# A minibinder against a Bacteroidota toxin, step by step

The target is Toxin, from Bacteroidota.

Target sequence: MWKQKFMTSVEEVELFLNALKQKLQFHPIGIVFRPRNKNLDTLALLDIVPGHRNDVIKKLTSLNYMGGPKNNLEDPKQPDYYEFGVMIKGYEIYIKISIGLFNKPIDCMSFHIAEYEINYPLKDKRNER

Starting binder: SPKIEQFRGNKKRFYKFKKQLKRLLERKAKGLPYDAESAGQVIDILYQLMGEMKEAEEKGDADEPVSDIVDEEEIKSLVDQYNQ

Co-folded model of the target and the binder:
């Protein structure tokens, strides 16, 4: 059915987020945050400690979903990534994250102030958009 | 120059993360709740920035000496506090 592949469902995003939480709970490998300039600048500008990022990711829901699954173009053998948005200290933060390979950390490729407005296709609430 | 601007960006990042590390370790020294995992990650970020700035200096892509920015004895002292 064309419409079933039209957009990622709430159930699919929740499965991904539950897999993240399970990996964090039962595999103390953690999350690797890529130390790219945009990511470092966001921590510095907002004065948030690195560990706060873990707390933010643990609280993500399908309401924060922006996009994915998408192919990891830098390494096609890696799992697909998902994109999320969240408000931190009045700034909209773009998160790009993959579950990672078996026995490897969760890979948070992006955690930085959004350069463009984020759309949330799974939000139920009307915002007159 | 793009290389000089990247060096200047790393200098600014270095000062901001050094300040963050000092605040985290001040909480530890006071016996307050303290985020040791974050402190370790900030140390890793500082060493990455130091390495990038030193490499830029060697290539002629720095507009001031790294020794004016990075006090290596100070950084070692902060790391020692973290490891206590």
């Amino acid at each position: 059915m064309w419409k079933q592949k039209f957009m990622t469902s709430v159930e699919e995003v929740e499965l991904f987020l539950n897999a993240l939480k399970q990996k964090l709970q039962f595999h103390p490998i953690g999350i690797v945050f890529r130390p790219r300039n945009k990511n470092l600048d966001t921590l510095a500008l907002l004065d948030i400690v690195p560990g706060h990022r873990n707390d933010v990711i643990k609280k993500l829901t399908s309401l924060n979903y922006m996009g994915g699954p998408k192919n990891n173009l830098e390494d096609p053998k890696q799992p697909d990534y998902y994109e999320f948005g969240v408000m931190i200290k009045g700034y909209e933060i773009y998160i790009k994250i993959s579950i990672g390979l078996f026995n490897k950390p969760i890979d948070c490729m992006s955690f930085h102030i959004a350069e463009y407005e984020i759309n949330y296709p799974l939000k139920d609430k009307r915002n007159e958009r | 120059s793009p290389k000089i601007e990247q060096f200047r960006g790393n200098k600014k990042r270095f000062y901001k993360f050094k300040k963050q590390l000092k605040r985290l370790l001040e909480r530890k020294a006071k016996g307050l709740p303290y985020d040791a995992e974050s402190a370790g990650q900030v140390i890793d970020i500082l060493y990455q920035l130091m390495g990038e700035m030193k490499e830029a200096e060697e290539k002629g892509d720095a507009d001031e000496p790294v020794s004016d920015i990075v006090d290596e004895e100070e950084i070692k002292s902060l790391v020692d506090q973290y490891n206590q």

Every structure and every binding effect described here was computed, not measured in a laboratory.

## 1. Q20→D

Problem: On the binder's helix 1, Q20 hydrogen-bonds to the backbone of the target's I48 and packs against its V49. What happens when this neutral amide becomes a carboxylate in the substitution Q20→D?

Solution: The variant ranks far worse, and the starting design remains the template. The binder is no longer placed with confidence, so there are no new contacts to read. Aspartate is shorter and negatively charged, and probably cannot replace glutamine beside V49 and the I48 backbone.

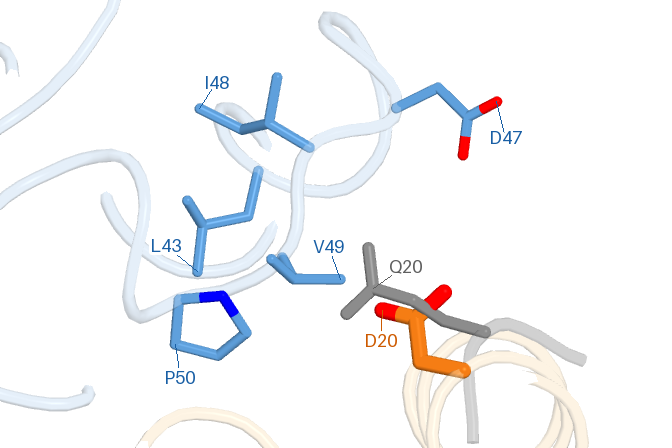
Close-up of Q20→D, with the old side chain in gray, the new one in orange and the target's L43, D47, I48, V49 and P50 in blue. Only one of the repeated predictions is pictured each time, with dashes for its possible hydrogen bonds; the description keeps to bonds found in a majority of the models.

## 2. G9→R

Problem: G9, also on helix 1, has no steady contact with the target. Does a long, positively charged side chain find something useful to do there?

Solution: The predicted effect is strongly negative, and G9 stays. R9 makes no steady contact either, while the binder's Q20 gains a hydrogen bond to the target's D47. Nothing in these contacts explains so large a drop.

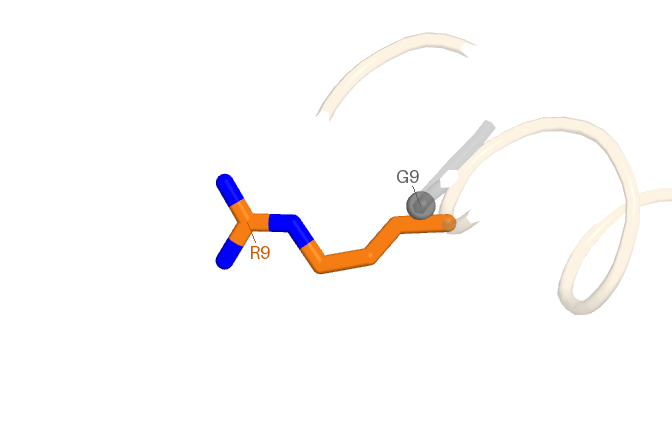
Close-up of G9→R, where no target residue is close enough to be drawn.

## 3. R13→L/E37→R/Q48→W

Problem: Three binder positions change together. On helix 1, R13 packs on the target's N37 and forms a salt bridge with D41. On helix 2, E37 makes only slight contact with N54, while Q48 packs on P35 and hydrogen-bonds to its backbone. What does the trio do?

Solution: It comes out ahead in the prediction, and all three substitutions enter the template. L13 now packs on the target's L40. R37 forms a salt bridge with D55, hydrogen-bonds to the backbone of G51 and packs on G51 and N54. W48 covers P35, R36 and L40. The binder's F17 loses its packing on L40 and A44, and R23 its salt bridge with D47. A likely reason for the net gain is added nonpolar surface plus a charge that suits D55, but the shares of the three cannot be separated.

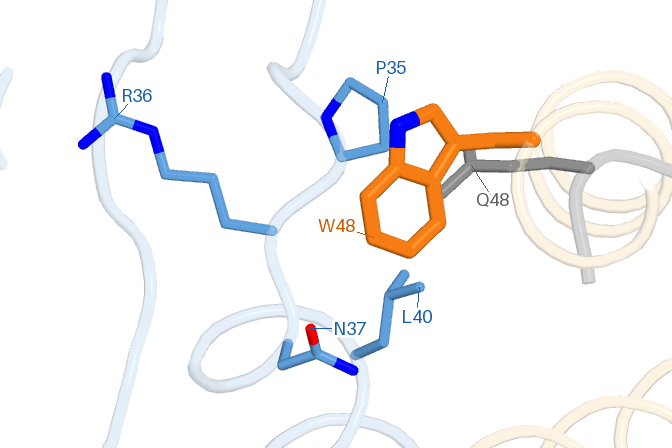
Close-up of Q48→W beside the target's P35, R36, N37 and L40.

## 4. F17→R/S38→M/Q41→E

Problem: In the template, F17 on helix 1 packs on the target's L43. On helix 2, S38 packs on V49 and hydrogen-bonds to the G51 backbone. Its neighbor Q41 packs on F33 and P50, and hydrogen-bonds to R53, N54 and the G51 backbone. Can arginine, methionine and glutamate take over?

Solution: The trio ranks far worse, and the template is unchanged. No reliable placement emerges, so the new contacts are unknown. One plausible factor is charge replacing an aromatic ring beside L43, though the blame cannot be assigned to any one substitution.

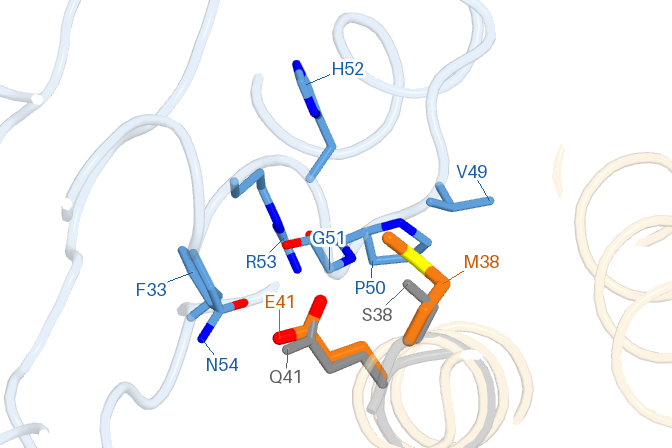
Close-up of S38→M and Q41→E laid onto the earlier design's pose, with the target's F33, V49, P50, G51, H52, R53 and N54.

## 5. L13→Y/I45→T/L49→W

Problem: These three binder residues all pack on the target's L40: L13 from helix 1, I45 and L49 from helix 2. I45 also packs on P50. How does the site respond to two larger aromatic residues and a smaller, more polar threonine?

Solution: This variant is expected to be a much weaker binder, so the template keeps its leucines and isoleucine. The predicted complex loses its confident arrangement. Changing the size of three neighbors at once may disrupt the packing around L40, but which change matters most is open.

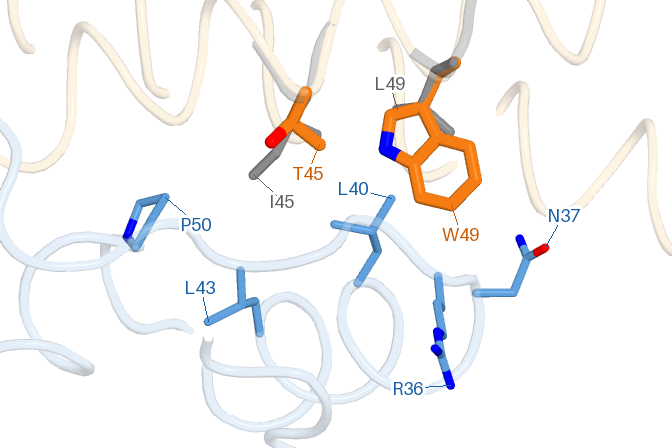
Close-up of I45→T and L49→W laid onto the earlier design's pose, with the target's R36, N37, L40, L43 and P50.

## 6. Q20→V/S38→L/Q41→F

Problem: Three polar binder residues become nonpolar. Q20 contacts the target's I48 backbone and V49; S38 contacts V49 and the G51 backbone; Q41 contacts F33, P50, G51, R53 and N54. Does more greasy surface help?

Solution: Far from it, in the prediction: the trio falls well behind, and none of it is kept. The binding arrangement again becomes uncertain. All three new side chains lack the polar groups behind the old hydrogen bonds, which probably contributes to the loss.

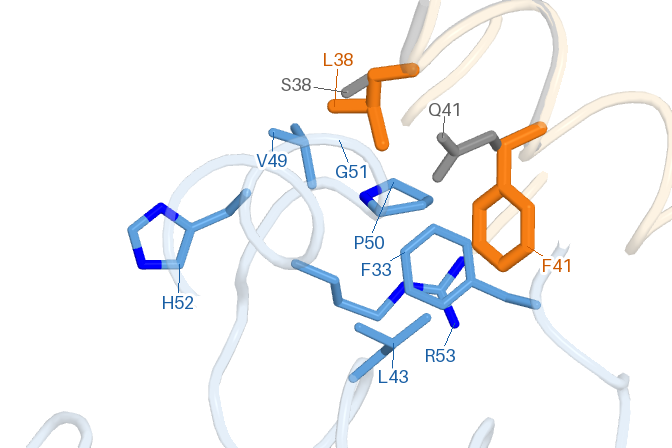
Close-up of S38→L and Q41→F laid onto the earlier design's pose, with the target's F33, L43, V49, P50, G51, H52 and R53.

## 7. N10→G/Q41→M/L49→Y

Problem: N10 on helix 1 hydrogen-bonds to the target's N37. Q41 holds its mixed set of polar and packing contacts, and L49 packs on L40. What if they become glycine, methionine and tyrosine?

Solution: The predicted effect is strongly negative, and the template stands. Its pose is not recovered with confidence. Glycine has no side chain to reach N37, and methionine cannot hydrogen-bond as glutamine does; either loss could matter, and the trio does not separate them.

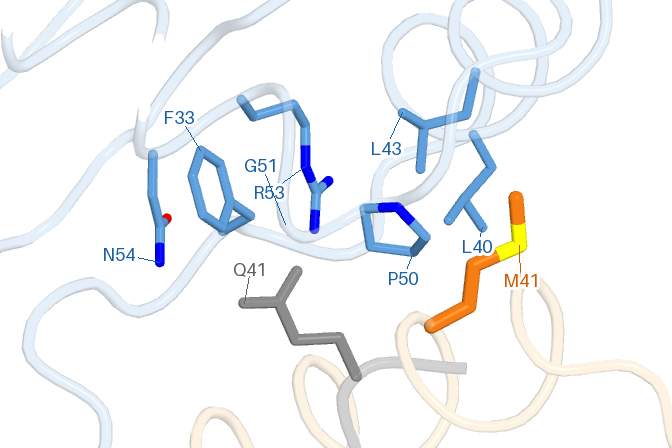
Close-up of Q41→M with the target's F33, L40, L43, P50, G51, R53 and N54.

## 8. N10→Y/D35→Y/I45→L

Problem: N10 hydrogen-bonds to the target's N37, D35 in the loop before helix 2 only grazes V49, and I45 packs on L40 and P50. Two tyrosines and a leucine replace them. Is the extra bulk welcome?

Solution: The variant ranks far worse and is set aside. With no trustworthy pose, its contacts cannot be compared. The two tyrosines may be too large for their surroundings, but this step cannot show which substitution does the harm.

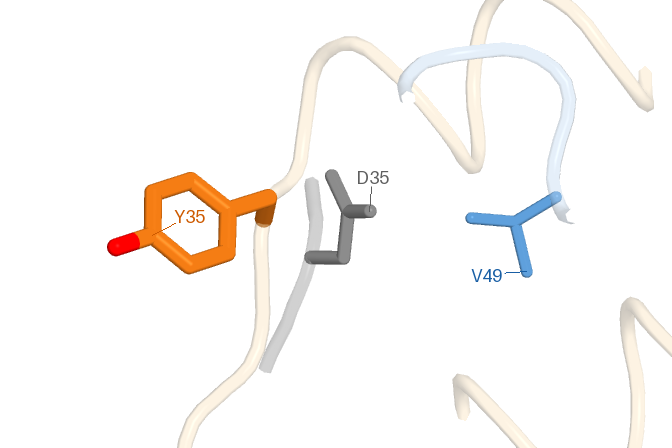
Close-up of D35→Y laid onto the earlier design's pose, with the target's V49.

## 9. V42→L

Problem: V42 on helix 2 packs on the target's P50. Does one more carbon in the side chain change anything?

Solution: Yes: the variant is expected to be a stronger binder, and L42 joins the template. It still packs on P50. Elsewhere, the binder's W48 gains packing on N37, while Q6 loses a hydrogen bond to N37 and Q20 its packing on V49. Leucine's larger nonpolar surface probably suits the proline better.

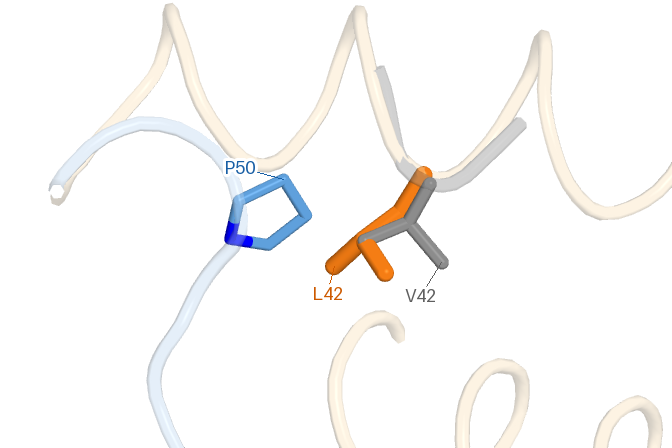
Close-up of V42→L against the target's P50.

## 10. K16→Y/R23→Q/Q41→H

Problem: On helix 1, K16 packs on the target's A44 and forms a salt bridge with D47, while R23 has no steady contact. Q41 on helix 2 touches F33, P50, G51, R53 and N54. What do tyrosine, glutamine and histidine make of these places?

Solution: Together they rank far worse, and the template is kept. Y16 still packs on A44 and hydrogen-bonds to D47, and Q23 remains without steady contact. H41 packs on F33 and P50 but has none of glutamine's hydrogen bonds, and the binder's I45 loses P50. The lost polar contacts at 41 are a likely part of the cause, not a proven one.

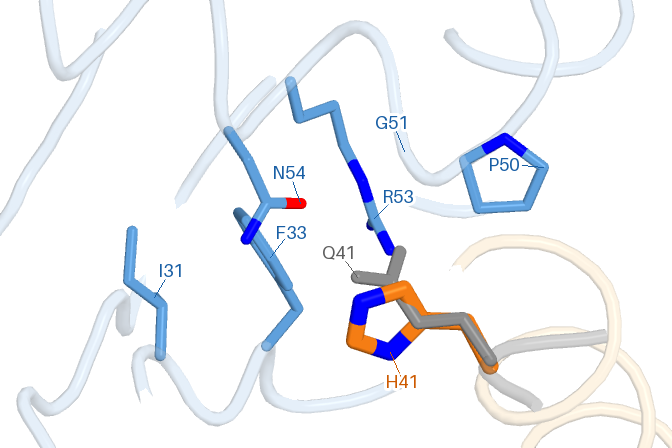
Close-up of Q41→H with the target's I31, F33, P50, G51, R53 and N54.

## 11. S77→Q

Problem: S77 sits on helix 3 and has no steady contact with the target. Does a longer polar side chain matter there?

Solution: The prediction shows about the same rank, so S77 stays. Q77 does not reach the target either. Q6 regains a hydrogen bond to N37, with no clear benefit. A polar swap away from the interface would be expected to have little effect.

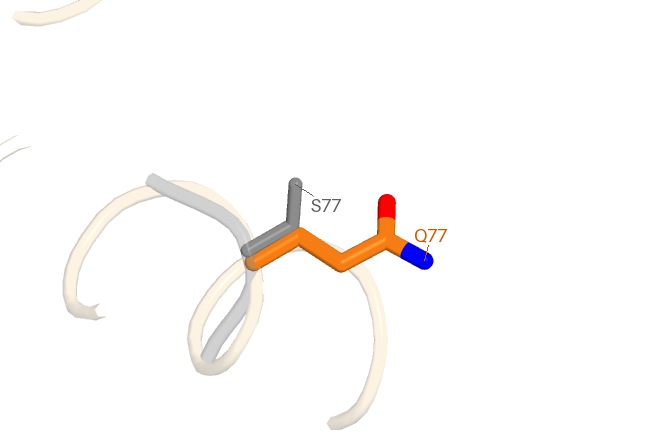
Close-up of S77→Q, where no target residue is close enough to be drawn.

## 12. S38→W

Problem: S38 packs on the target's V49 and hydrogen-bonds to the G51 backbone. This time it changes alone, to the largest side chain available. Is there room?

Solution: The variant comes out far behind in the prediction, and serine is retained. The model gives no dependable pose. Tryptophan is probably too bulky for a place where a small hydroxyl side chain sits close to the target.

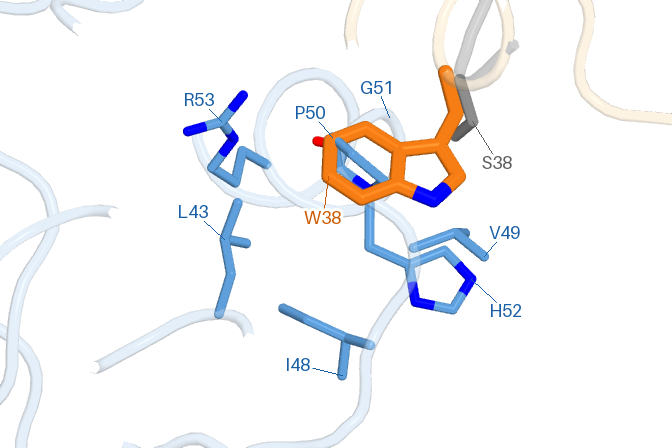
Close-up of S38→W laid onto the earlier design's pose, with the target's L43, I48, V49, P50, G51, H52 and R53.

## 13. K16→W

Problem: K16 packs on the target's A44 and pairs its positive charge with D47. What does a large aromatic residue do here on its own?

Solution: It ranks worse, and lysine remains in the template. W16 packs on both A44 and D47, but the salt bridge is gone. Tryptophan's bulk, its lack of a positive charge, or both may explain the loss.

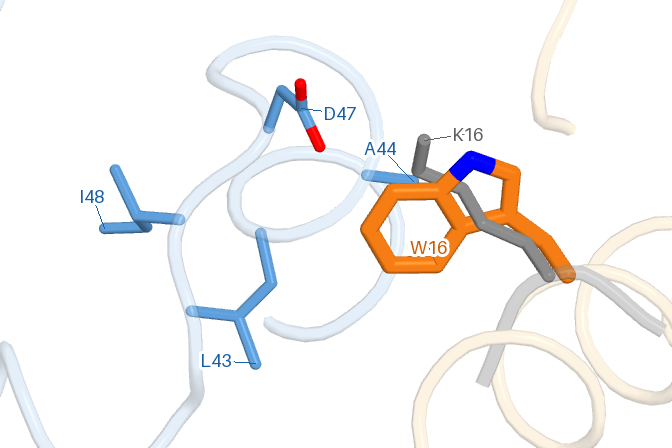
Close-up of K16→W with the target's L43, A44, D47 and I48.

## 14. K16→H

Problem: The same K16, with its A44 packing and D47 salt bridge, now becomes histidine, a smaller ring than tryptophan's. Does this fare differently?

Solution: The predicted effect is positive, and H16 enters the template. It packs on A44 without the salt bridge to D47. Meanwhile Q20 regains its packing on V49 and its hydrogen bond to the I48 backbone. A compact, polar ring may leave room for those neighboring contacts, which would offset the lost charge pair.

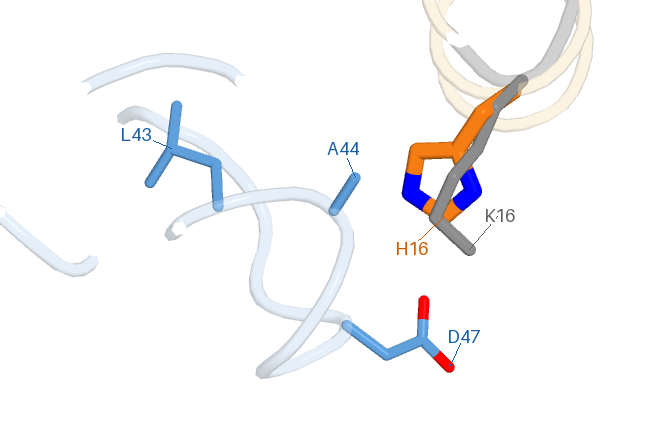
Close-up of K16→H with the target's L43, A44 and D47.

## 15. L42→R

Problem: L42 on helix 2 packs on the target's P50. Can a long, charged side chain stand in for it?

Solution: The variant is expected to be a far weaker binder, and L42 stays. No confident placement survives. Putting a positive charge where a nonpolar side chain meets proline is the likely fault.

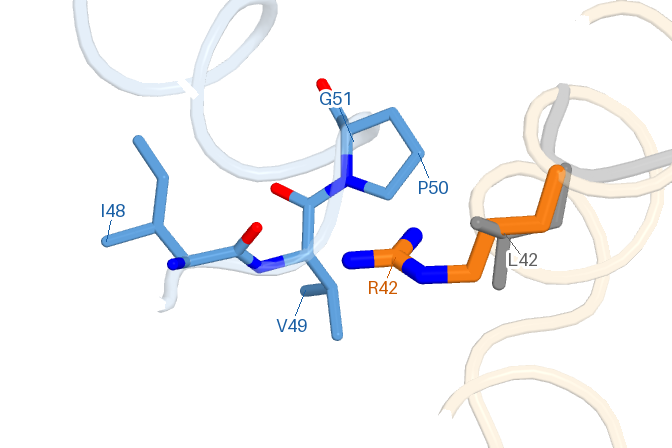
Close-up of L42→R laid onto the earlier design's pose, with the target's I48, V49, P50 and G51.

## 16. L13→Q/R37→K/L49→F

Problem: L13 packs on the target's L40 and D41. R37 has its salt bridge with D55 and its contacts with G51 and N54. L49 packs on L40. How do glutamine, lysine and phenylalanine compare?

Solution: The trio ranks about level with the template, which is therefore kept. Q13 hydrogen-bonds to D41, and F49 still packs on L40. K37 packs on N54 but loses the D55 salt bridge and lies near the like-charged K58. F17 regains packing on A44. Gains and losses may roughly cancel.

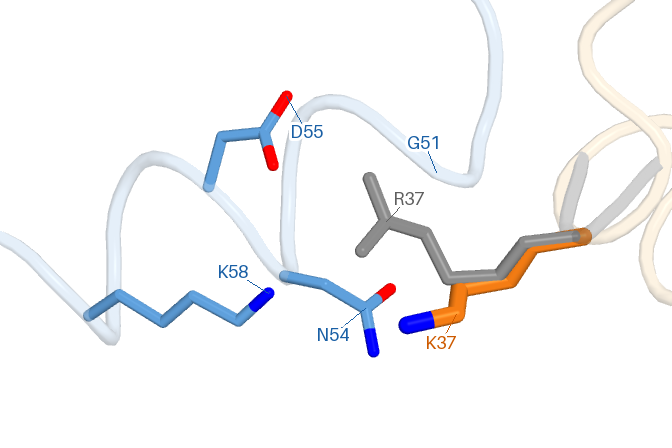
Close-up of R37→K with the target's G51, N54, D55 and K58.

## The resulting design

The best design is the template from step 14, carrying R13→L/K16→H/E37→R/V42→L/Q48→W. It is predicted to rank far better than the starting binder, with a confident interface.

Final binder: SPKIEQFRGNKKLFYHFKKQLKRLLERKAKGLPYDARSAGQLIDILYWLMGEMKEAEEKGDADEPVSDIVDEEEIKSLVDQYNQ

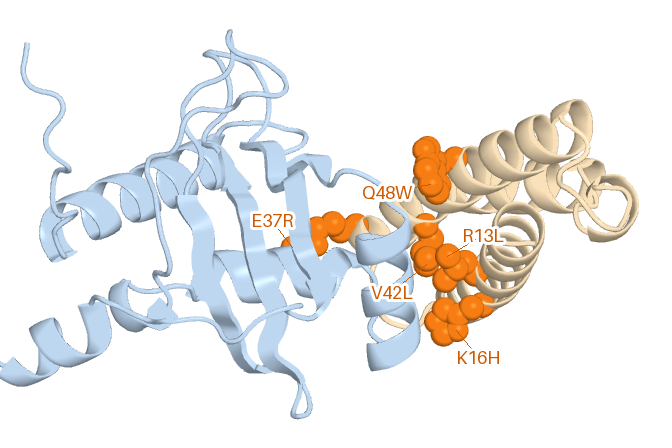
The whole final complex, with the target in pale blue, the binder in pale orange and the side chains that differ from the start as orange spheres.

## What this target wants from a binder

The predictions favor two binder helices that combine nonpolar packing with well-placed polar contacts. L13, F17, I45, W48 and L49 gather around the target's L40 and L43, and L42 covers P50. At 42, leucine is favored over valine, and arginine is strongly disfavored. Position 49 appears to accept phenylalanine, while its tyrosine and tryptophan variants fail only in company. Position 13 also seems to tolerate glutamine, again judged within a trio.

Polar side chains matter where the target offers its backbone. Q20 should stay glutamine, since aspartate alone is heavily penalized. S38 should stay small: tryptophan alone fails, as do the groups containing leucine or methionine. Q41 is best left alone, because every group that changes it fares badly, though no single test isolates it. The same caution covers N10, which reaches N37.

Position 16, beside A44 and D47, favors histidine over lysine, and lysine over tryptophan. At 37, a positive charge near D55 looks suitable, with arginine making the fuller set of contacts. Avoid arginine at G9, even though the contacts do not say why, and expect little from changing S77.